# Edits to a minibinder against a Sphingobacterium ferric uptake regulator family protein

The target is a ferric uptake regulator family protein from Sphingobacterium.

Target sequence: MELLAKRNYYVTFKRILETVHAAGHKLTRQREIIIQTICKLKIVDDVEQIWLRLKDEFDIALATIYSTIKLLCSLGLMGIRYQTDTRKRIYELANR

Starting binder sequence: SEEERLRRYYELGRRVVREGRSPEEALEEARRAGVTERELIAFIDGVEAELEREVGRRDDWFELLDLMDDVFEGAEELLEEIRRRAQ

The predicted pose of the binder on its target:
């Protein structure tokens, strides 16, 4: 993996955590893990698959993942793109 | 051996996070020892491995992410130097 790609992941992860914290929201362990996973994926086209991977190790409810995504969207850190050919919502990290 | 040097740099990376060792000092040591691109990647892999173990376990999480900024800044500079010398 290129060092630039690795650095961009950590810069993005740090920026999102700082933004959530500065907005007055608590950074629980569950939120940190969900945010980290989203930063690794960058594009989330199947929230349930994220939940299936995380629920066994971290006892995270599907609703918690959705609420975290909703929070990130409200802060401008994620956007929603509608994929018309599949009629699916796709959540993706905002640029920068 | 090559594999032994890779393992050594991987462990050095883990120690930067685990022990709070200065990234600048660790990278300068690597430069003097003639670190290769593969060995530098192994160092970064070690830093990442230890950071992943610490997610949600330490109160100083933001400080660890600041450390990563220093690590990557120094590593990018050194990587550019290595590649330039290989030209």
């Amino acid at each position: 993996m290129e060092l630039l790609a690795k650095r961009n992941y950590y810069v993005t992860f740090k920026r999102i955590l700082e933004t959530v914290h500065a907005a007055g929201h608590k950074l629980t362990r569950q939120r940190e893990i969900i945010i980290q996973t989203i930063c690794k994926l960058k594009i989330v086209d199947d929230v349930e698959q994220i939940w299936l991977r995380l629920k066994d190790e971290f006892d995270i409810a599907l609703a918690t993942i959705y609420s975290t995504i909703k929070l990130l969207c409200s802060l401008g850190l994620m956007g929603i793109r509608y994929q018309t050919d599949t009629r699916k919502r796709i959540y993706e990290l905002a640029n920068r | 051996s090559e594999e032994e040097r890779l393992r050594r740099y991987y462990e050095l990376g883990r120690r930067v996070v685990r022990e709070g060792r200065s990234p600048e000092e660790a990278l300068e040591e690597a430069r003097r020892a003639g670190v290769t691109e593969r060995e530098l990647i192994a160092f970064i892999d070690g830093v990442e491995a230890e950071l992943e173990r610490e997610v949600g376990r330490r109160d100083d999480w933001f400080e660890l992410l600041d450390l990563m900024d220093d690590v990557f800044e120094g590593a990018e500079e050194l990587l550019e130097e290595i590649r330039r010398r290989a030209q």

All structures here, and all judgments of whether an edit strengthens, weakens or maintains binding, come from computation rather than measurement.

## Variant 1: Glu76 to Asp

Changing the binder's Glu76 to Asp is expected to hurt. In the starting design, this helix 4 glutamate lies against target Arg7 and forms a salt bridge with it. Aspartate keeps the charge but is one methylene shorter, so it may lack the reach. The variant cannot be placed reliably on the target, which leaves that explanation tentative. The starting design remains the incumbent, the best design so far and the base for the next edit.

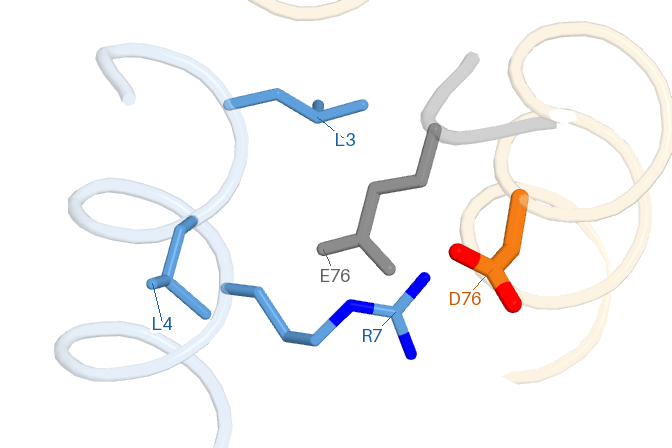
Binder Glu76 to Asp near target Leu3, Leu4 and Arg7, with the old side chain in gray, the new one in orange and target residues in blue. In every panel, a dashed line is a polar contact in that particular model; only those that persist from model to model count as bonds in the text.

## Variant 2: Phe72 to Leu

Phe72 to Leu, in the binder's helix 4, leaves the score about level. The phenyl ring rests against target Lys6, Arg7 and Tyr10, while the smaller leucine reaches only Lys6 and Arg7. Other contacts disappear too, including the salt bridge from binder Asp69 to target Lys14. The contacts do not explain why these losses cost so little. The incumbent keeps Phe72.

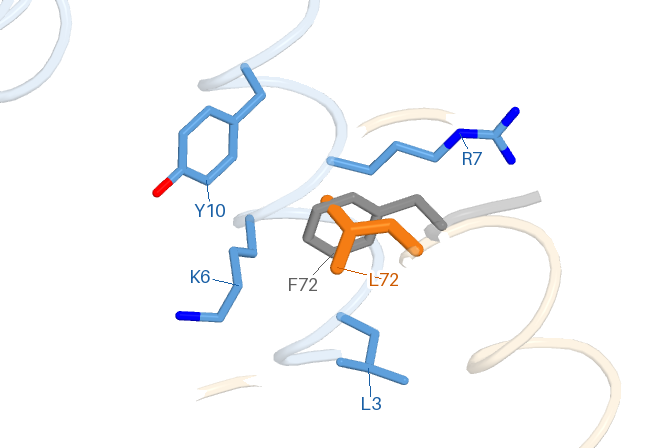
Binder Phe72 to Leu, with target Leu3, Lys6, Arg7 and Tyr10.

## Variant 3: Phe72 to Met

At the same binder position, Phe72 to Met is expected to hurt badly. No dependable model of the complex emerges, so the fate of the contacts with target Lys6, Arg7 and Tyr10 is unknown. Since leucine is tolerated, losing the aromatic ring cannot be the whole reason. Perhaps the site needs a compact, well-defined shape that flexible, unbranched methionine does not supply. The edit is dropped.

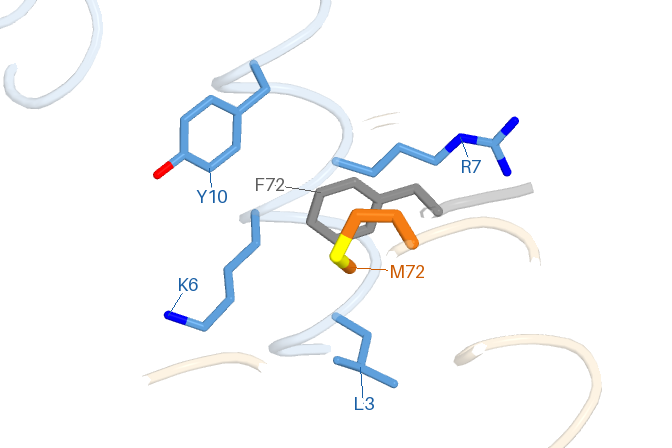
Binder Phe72 to Met, with target Leu3, Lys6, Arg7 and Tyr10.

## Variant 4: Leu51 to Phe

With Leu51 to Phe in helix 3, the binder is far superior by the score. Leucine touches only target Tyr10, whereas phenylalanine meets both Tyr10 and Phe13. A broad, flat ring plausibly suits these neighbors on the target helix by covering more of their aromatic surface.

The surroundings adjust as well. Binder Trp61 gains a hydrogen bond to target Glu32, binder Leu65 reaches target Tyr10, and binder Asp69 moves its salt bridge from target Lys14 to Arg7, while binder Ile44 leaves target Lys6. This variant becomes the incumbent.

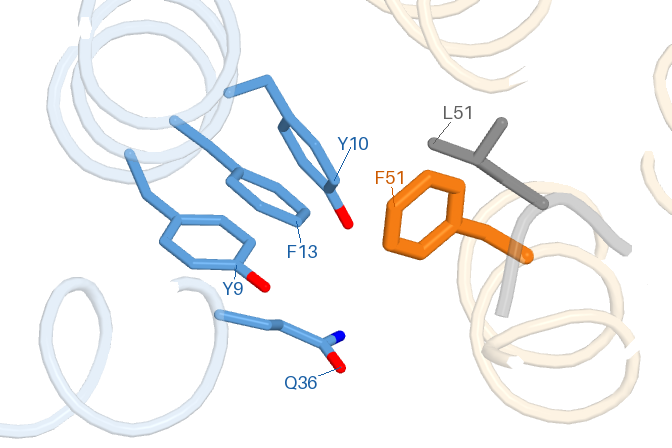
Binder Leu51 to Phe, with target Tyr9, Tyr10, Phe13 and Gln36.

## Variant 5: Asp69 to Trp

Asp69 to Trp, in helix 4, makes the binder inferior by the score. The aspartate's salt bridge with target Arg7 gives way to packing of the indole against target Arg7 and Val11. Binder Leu65 also loses touch with target Tyr10. Beside a positively charged residue, the added bulk seems a poor trade for a complementary charge, and Asp69 stays.

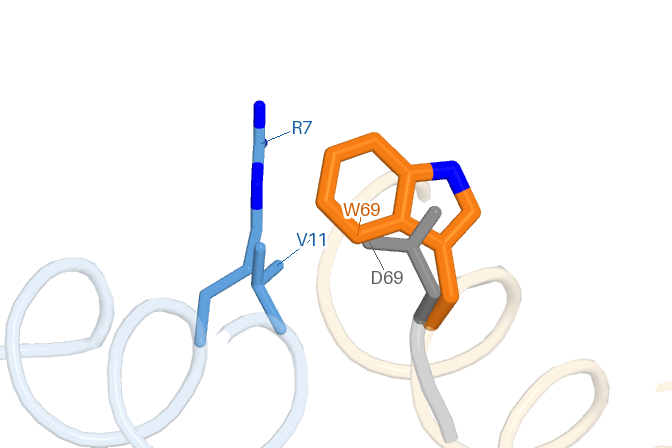
Binder Asp69 to Trp, beside target Arg7 and Val11.

## Variant 6: Leu65 to Asp

The binder edit Leu65 to Asp is expected to hurt severely. From helix 4, the leucine nestles against target Tyr10, Phe13 and Lys14. With aspartate there, the binder's placement becomes uncertain. A likely cause is that a carboxylate is costly to remove from water and cannot replace nonpolar packing against aromatic rings, even with a lysine nearby. The incumbent is unchanged.

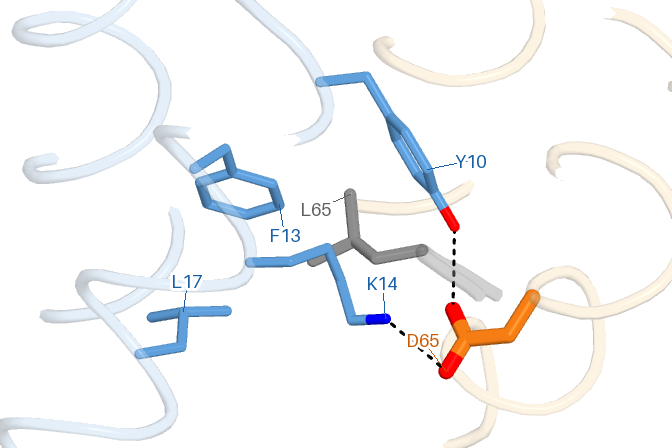
Binder Leu65 to Asp, with target Tyr10, Phe13, Lys14 and Leu17.

## Variant 7: Asp66 to Ser

One residue further along the binder, Asp66 to Ser is expected to help. The salt bridge to target Lys14 becomes a hydrogen bond, so the lysine keeps a polar partner. Meanwhile binder Trp61 leaves target Phe13 and gains contact with target His21 and Leu27. Binder Val55 loses target Ile33, and binder Phe62 loses target Leu17.

An exposed salt bridge often contributes little because water competes for both charges. The small, neutral serine may let this end of helix 4 settle more favorably, though the mixed gains and losses point to no single cause. The new incumbent carries Phe51 and Ser66.

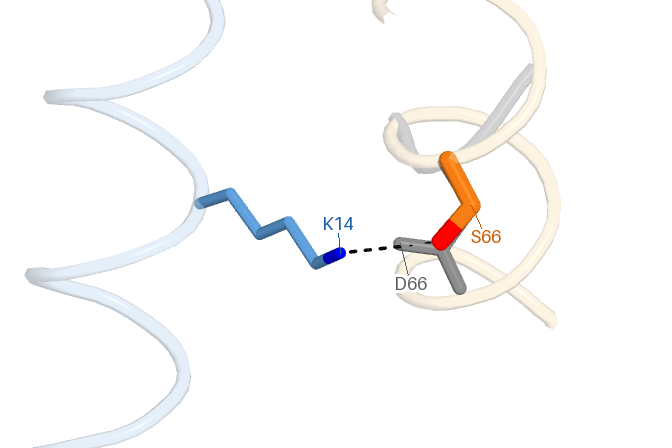
Binder Asp66 to Ser, beside target Lys14.

## Variant 8: Glu48 to His

Glu48 to His, in the binder's helix 3, is far inferior by the score. Glutamate lies along target Lys6, pairs with its charge and hydrogen-bonds to target Tyr10. Histidine retains the hydrogen bond and touches target Lys6, Tyr9 and Tyr10, but forms no salt bridge.

Binder Asp45 picks up a salt bridge to target Lys6, yet the design does not recover. This suggests that the exact placement of the negative charge matters, although lost packing by binder Trp61 and Leu65 may also contribute. Glu48 is retained.

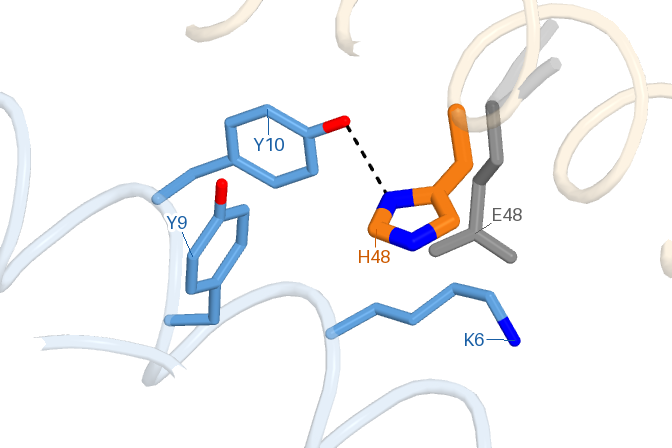
Binder Glu48 to His, with target Lys6, Tyr9 and Tyr10.

## Variant 9: Leu12 to Lys

In the binder's helix 1, Leu12 to Lys is expected to hurt. Neither side chain makes a lasting contact with the target, so the interface offers no explanation. The leucine may support the binder's own fold in a way that a charged residue cannot. The incumbent stands.

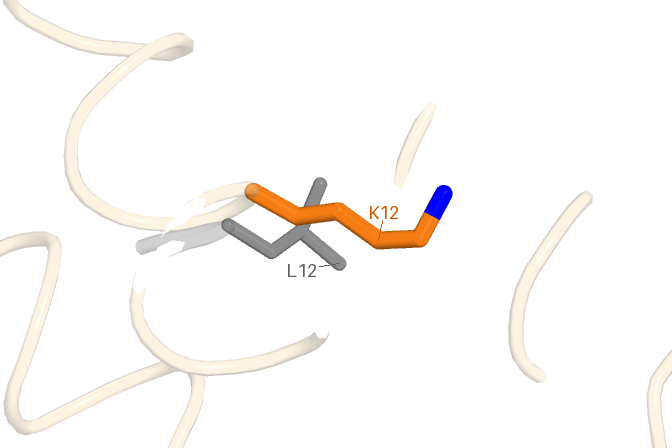
Binder Leu12 to Lys, with no target residue close enough to be drawn.

## Variant 10: Ile41 to Phe

Changing binder Ile41 to Phe gives a design that is superior by the score. This helix 3 isoleucine touches target Leu3 in the starting design but has no consistent partner in the incumbent. Phenylalanine extends farther and packs against Leu3, probably shielding more of that hydrophobic side chain from water. Phe41 joins Phe51 and Ser66 in the incumbent.

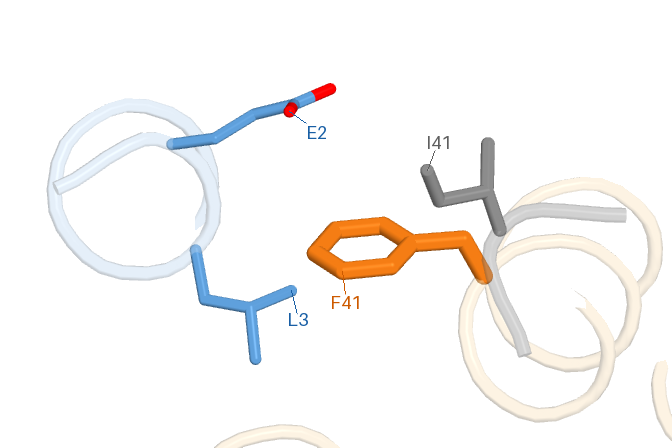
Binder Ile41 to Phe, near target Glu2 and Leu3.

## Variant 11: Glu73 to Asp

Shortening binder Glu73 to Asp, in helix 4, is expected to hurt. The glutamate only grazes target Arg7, while aspartate forms a salt bridge with it, and binder Asp69 adds a backbone hydrogen bond with the same arginine. These apparent gains do not account for the result, a reminder that extra polar contacts need not improve a design. Glu73 stays.

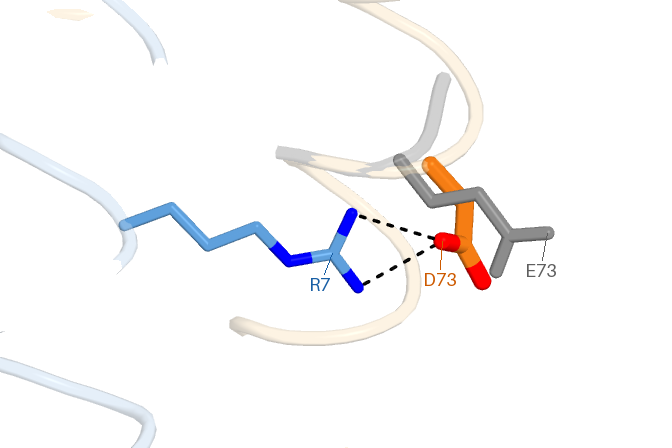
Binder Glu73 to Asp, beside target Arg7.

## Variant 12: Leu79 to Lys

By the score, binder Leu79 to Lys is far inferior to the incumbent. Both side chains reach target Leu3 from helix 4, but with lysine the binder sits differently on the target. Binder Val55 loses target Phe13, and binder Trp61 loses target Leu17 and Glu18. Placing a charge by a hydrophobic patch may thus disturb packing well beyond the edited site. The edit is not kept.

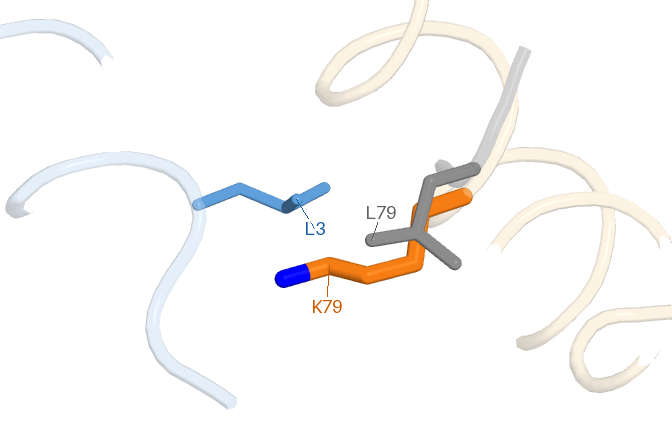
Binder Leu79 to Lys, beside target Leu3.

## Variant 13: Ala75 to Met

Enlarging binder Ala75 to Met, also in helix 4, is expected to hurt. Alanine scarcely reaches target Leu3. Methionine makes fuller contact, but binder Ile44 loses its own contact with that leucine. The longer side chain may be crowding out an existing partner, and the incumbent keeps alanine.

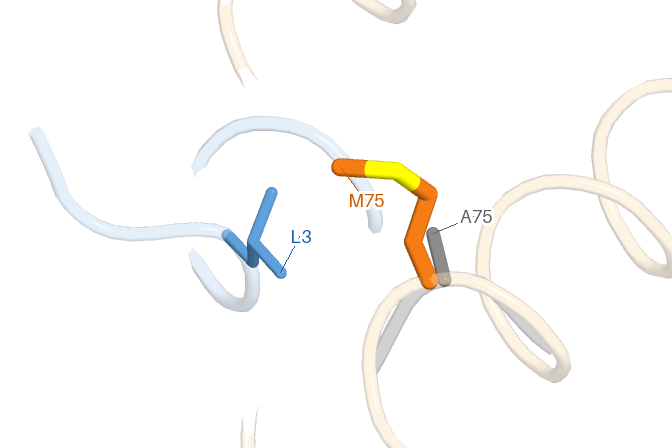
Binder Ala75 to Met, beside target Leu3.

## Variant 14: Phe72 to Leu

Made on the present incumbent, binder Phe72 to Leu is again expected to make little difference. Leucine holds on to target Lys6, Arg7 and Tyr10 but gives up target Leu3, as does binder Leu79. Binder Glu76 trades its salt bridge with target Arg7 for contact with target Met1 and a hydrogen bond to the backbone of target Glu2. The gains and losses may roughly cancel. Phe72 remains.

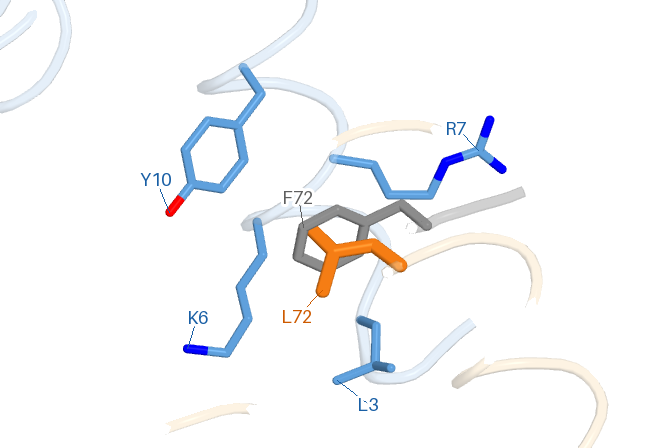
Binder Phe72 to Leu, among target Leu3, Lys6, Arg7 and Tyr10.

## Variant 15: Glu76 to Tyr

The binder with Glu76 to Tyr is inferior by the score. In the incumbent, glutamate touches target Leu3 and forms a salt bridge with target Arg7. Tyrosine does neither and leans against target Leu4 instead. That packing apparently fails to make up for the lost contacts, so the edit is discarded.

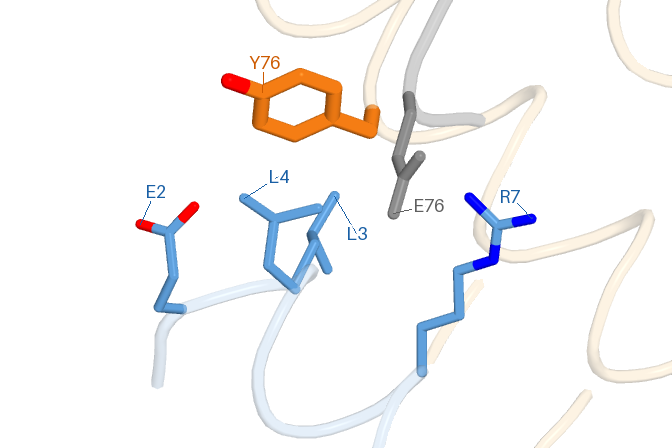
Binder Glu76 to Tyr, with target Glu2, Leu3, Leu4 and Arg7.

## Variant 16: Trp61 to Met

Trp61 to Met, early in the binder's helix 4, scores about the same as the incumbent. Tryptophan spreads across target Leu17, Glu18, His21, Leu27 and Glu32, whereas methionine meets only target Phe13 and Glu32. However, binder Phe62 leaves target Lys14 and takes over target Leu17, His21 and Leu27. This neighboring ring probably compensates for the missing indole. Trp61 is kept.

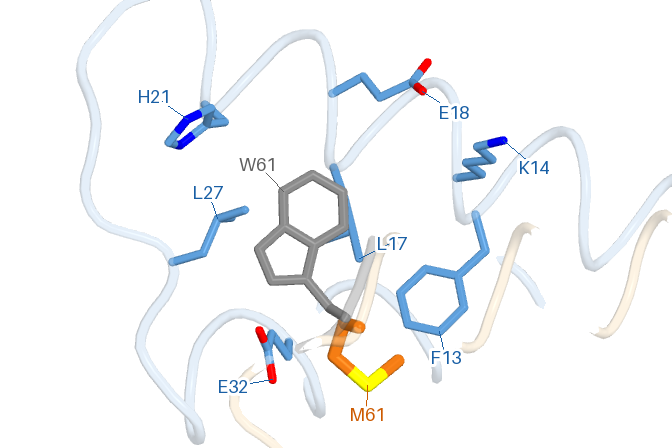
Binder Trp61 to Met, with target residues including Phe13, Leu17, His21, Leu27 and Glu32.

## Variant 17: Glu76 to Arg

The charge reversal of binder Glu76 to Arg is expected to hurt. Contact with target Leu3 and the salt bridge to target Arg7 both vanish, and a positive charge now sits close to that arginine, where repulsion is likely. Together with the aspartate and tyrosine variants, this suggests that the position benefits from both negative charge and glutamate's length. The incumbent holds.

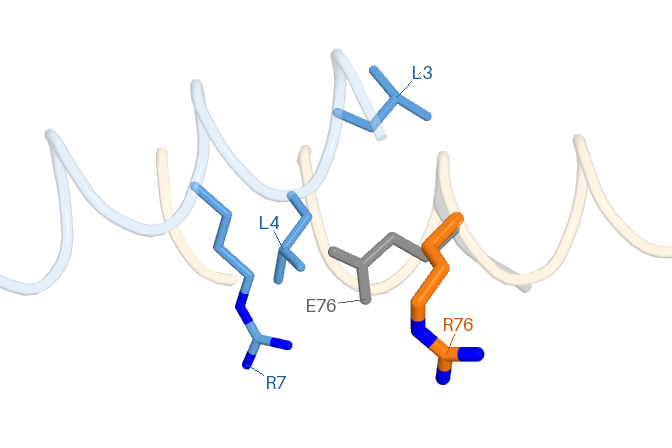
Binder Glu76 to Arg, near target Leu3, Leu4 and Arg7.

## Variant 18: Val55 to Asn

Val55 to Asn, in the loop between binder helices 3 and 4, is expected to hurt greatly. Valine fits against target Phe13 and Gln36. Asparagine hydrogen-bonds to Gln36 but loses that packing. Binder Gly56 also loses its backbone hydrogen bond to target Arg29, and the contacts of binder Trp61 rearrange. The branched, nonpolar valine may seat the loop in a way that a polar amide cannot. Val55 stays.

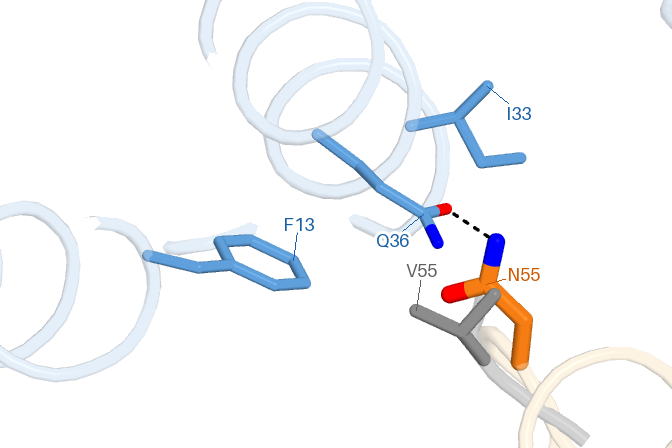
Binder Val55 to Asn, with target Phe13, Ile33 and Gln36.

## The final design: Ile41 to Phe, Leu51 to Phe and Asp66 to Ser

The best design overall is variant 10: SEEERLRRYYELGRRVVREGRSPEEALEEARRAGVTERELFAFIDGVEAEFEREVGRRDDWFELLSLMDDVFEGAEELLEEIRRRAQ

It is far superior to the starting design by the score, and its interface is predicted with confidence.

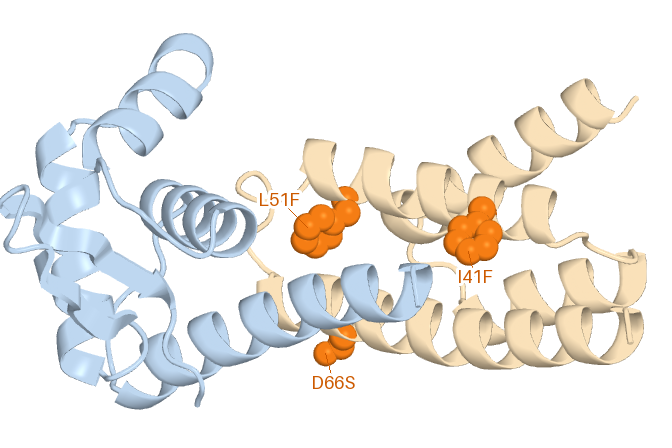
The whole final complex, with the target in pale blue, the binder in pale orange and the edited side chains Phe41, Phe51 and Ser66 as orange spheres.

## What this target wants from a binder

The predictions favor a hydrophobic face built from binder helices 3 and 4 and the loop between them. Target Tyr10 and Phe13 are best met by an aromatic ring at binder position 51, supported by nonpolar Val55 and Leu65. Target Leu3 is covered by binder Phe41, Ile44 and Leu79, with alanine preferred to methionine at position 75. Binder position 72 accepts phenylalanine or leucine but not methionine, while position 61 tolerates methionine, apparently with help from binder Phe62.

Around this face, the predictions favor well-placed acids: binder Glu48 for target Lys6, binder Glu76 for target Arg7, and binder Asp69 for target Arg7 or Lys14. At binder position 66, serine is preferred to aspartate as a partner for target Lys14.

They disfavor replacing these acids, making binder position 55 polar, or putting a charge at positions 65 and 79. They also disfavor shortening binder Glu73 and introducing lysine at binder position 12, away from the interface. A new contact is best judged together with whatever it displaces.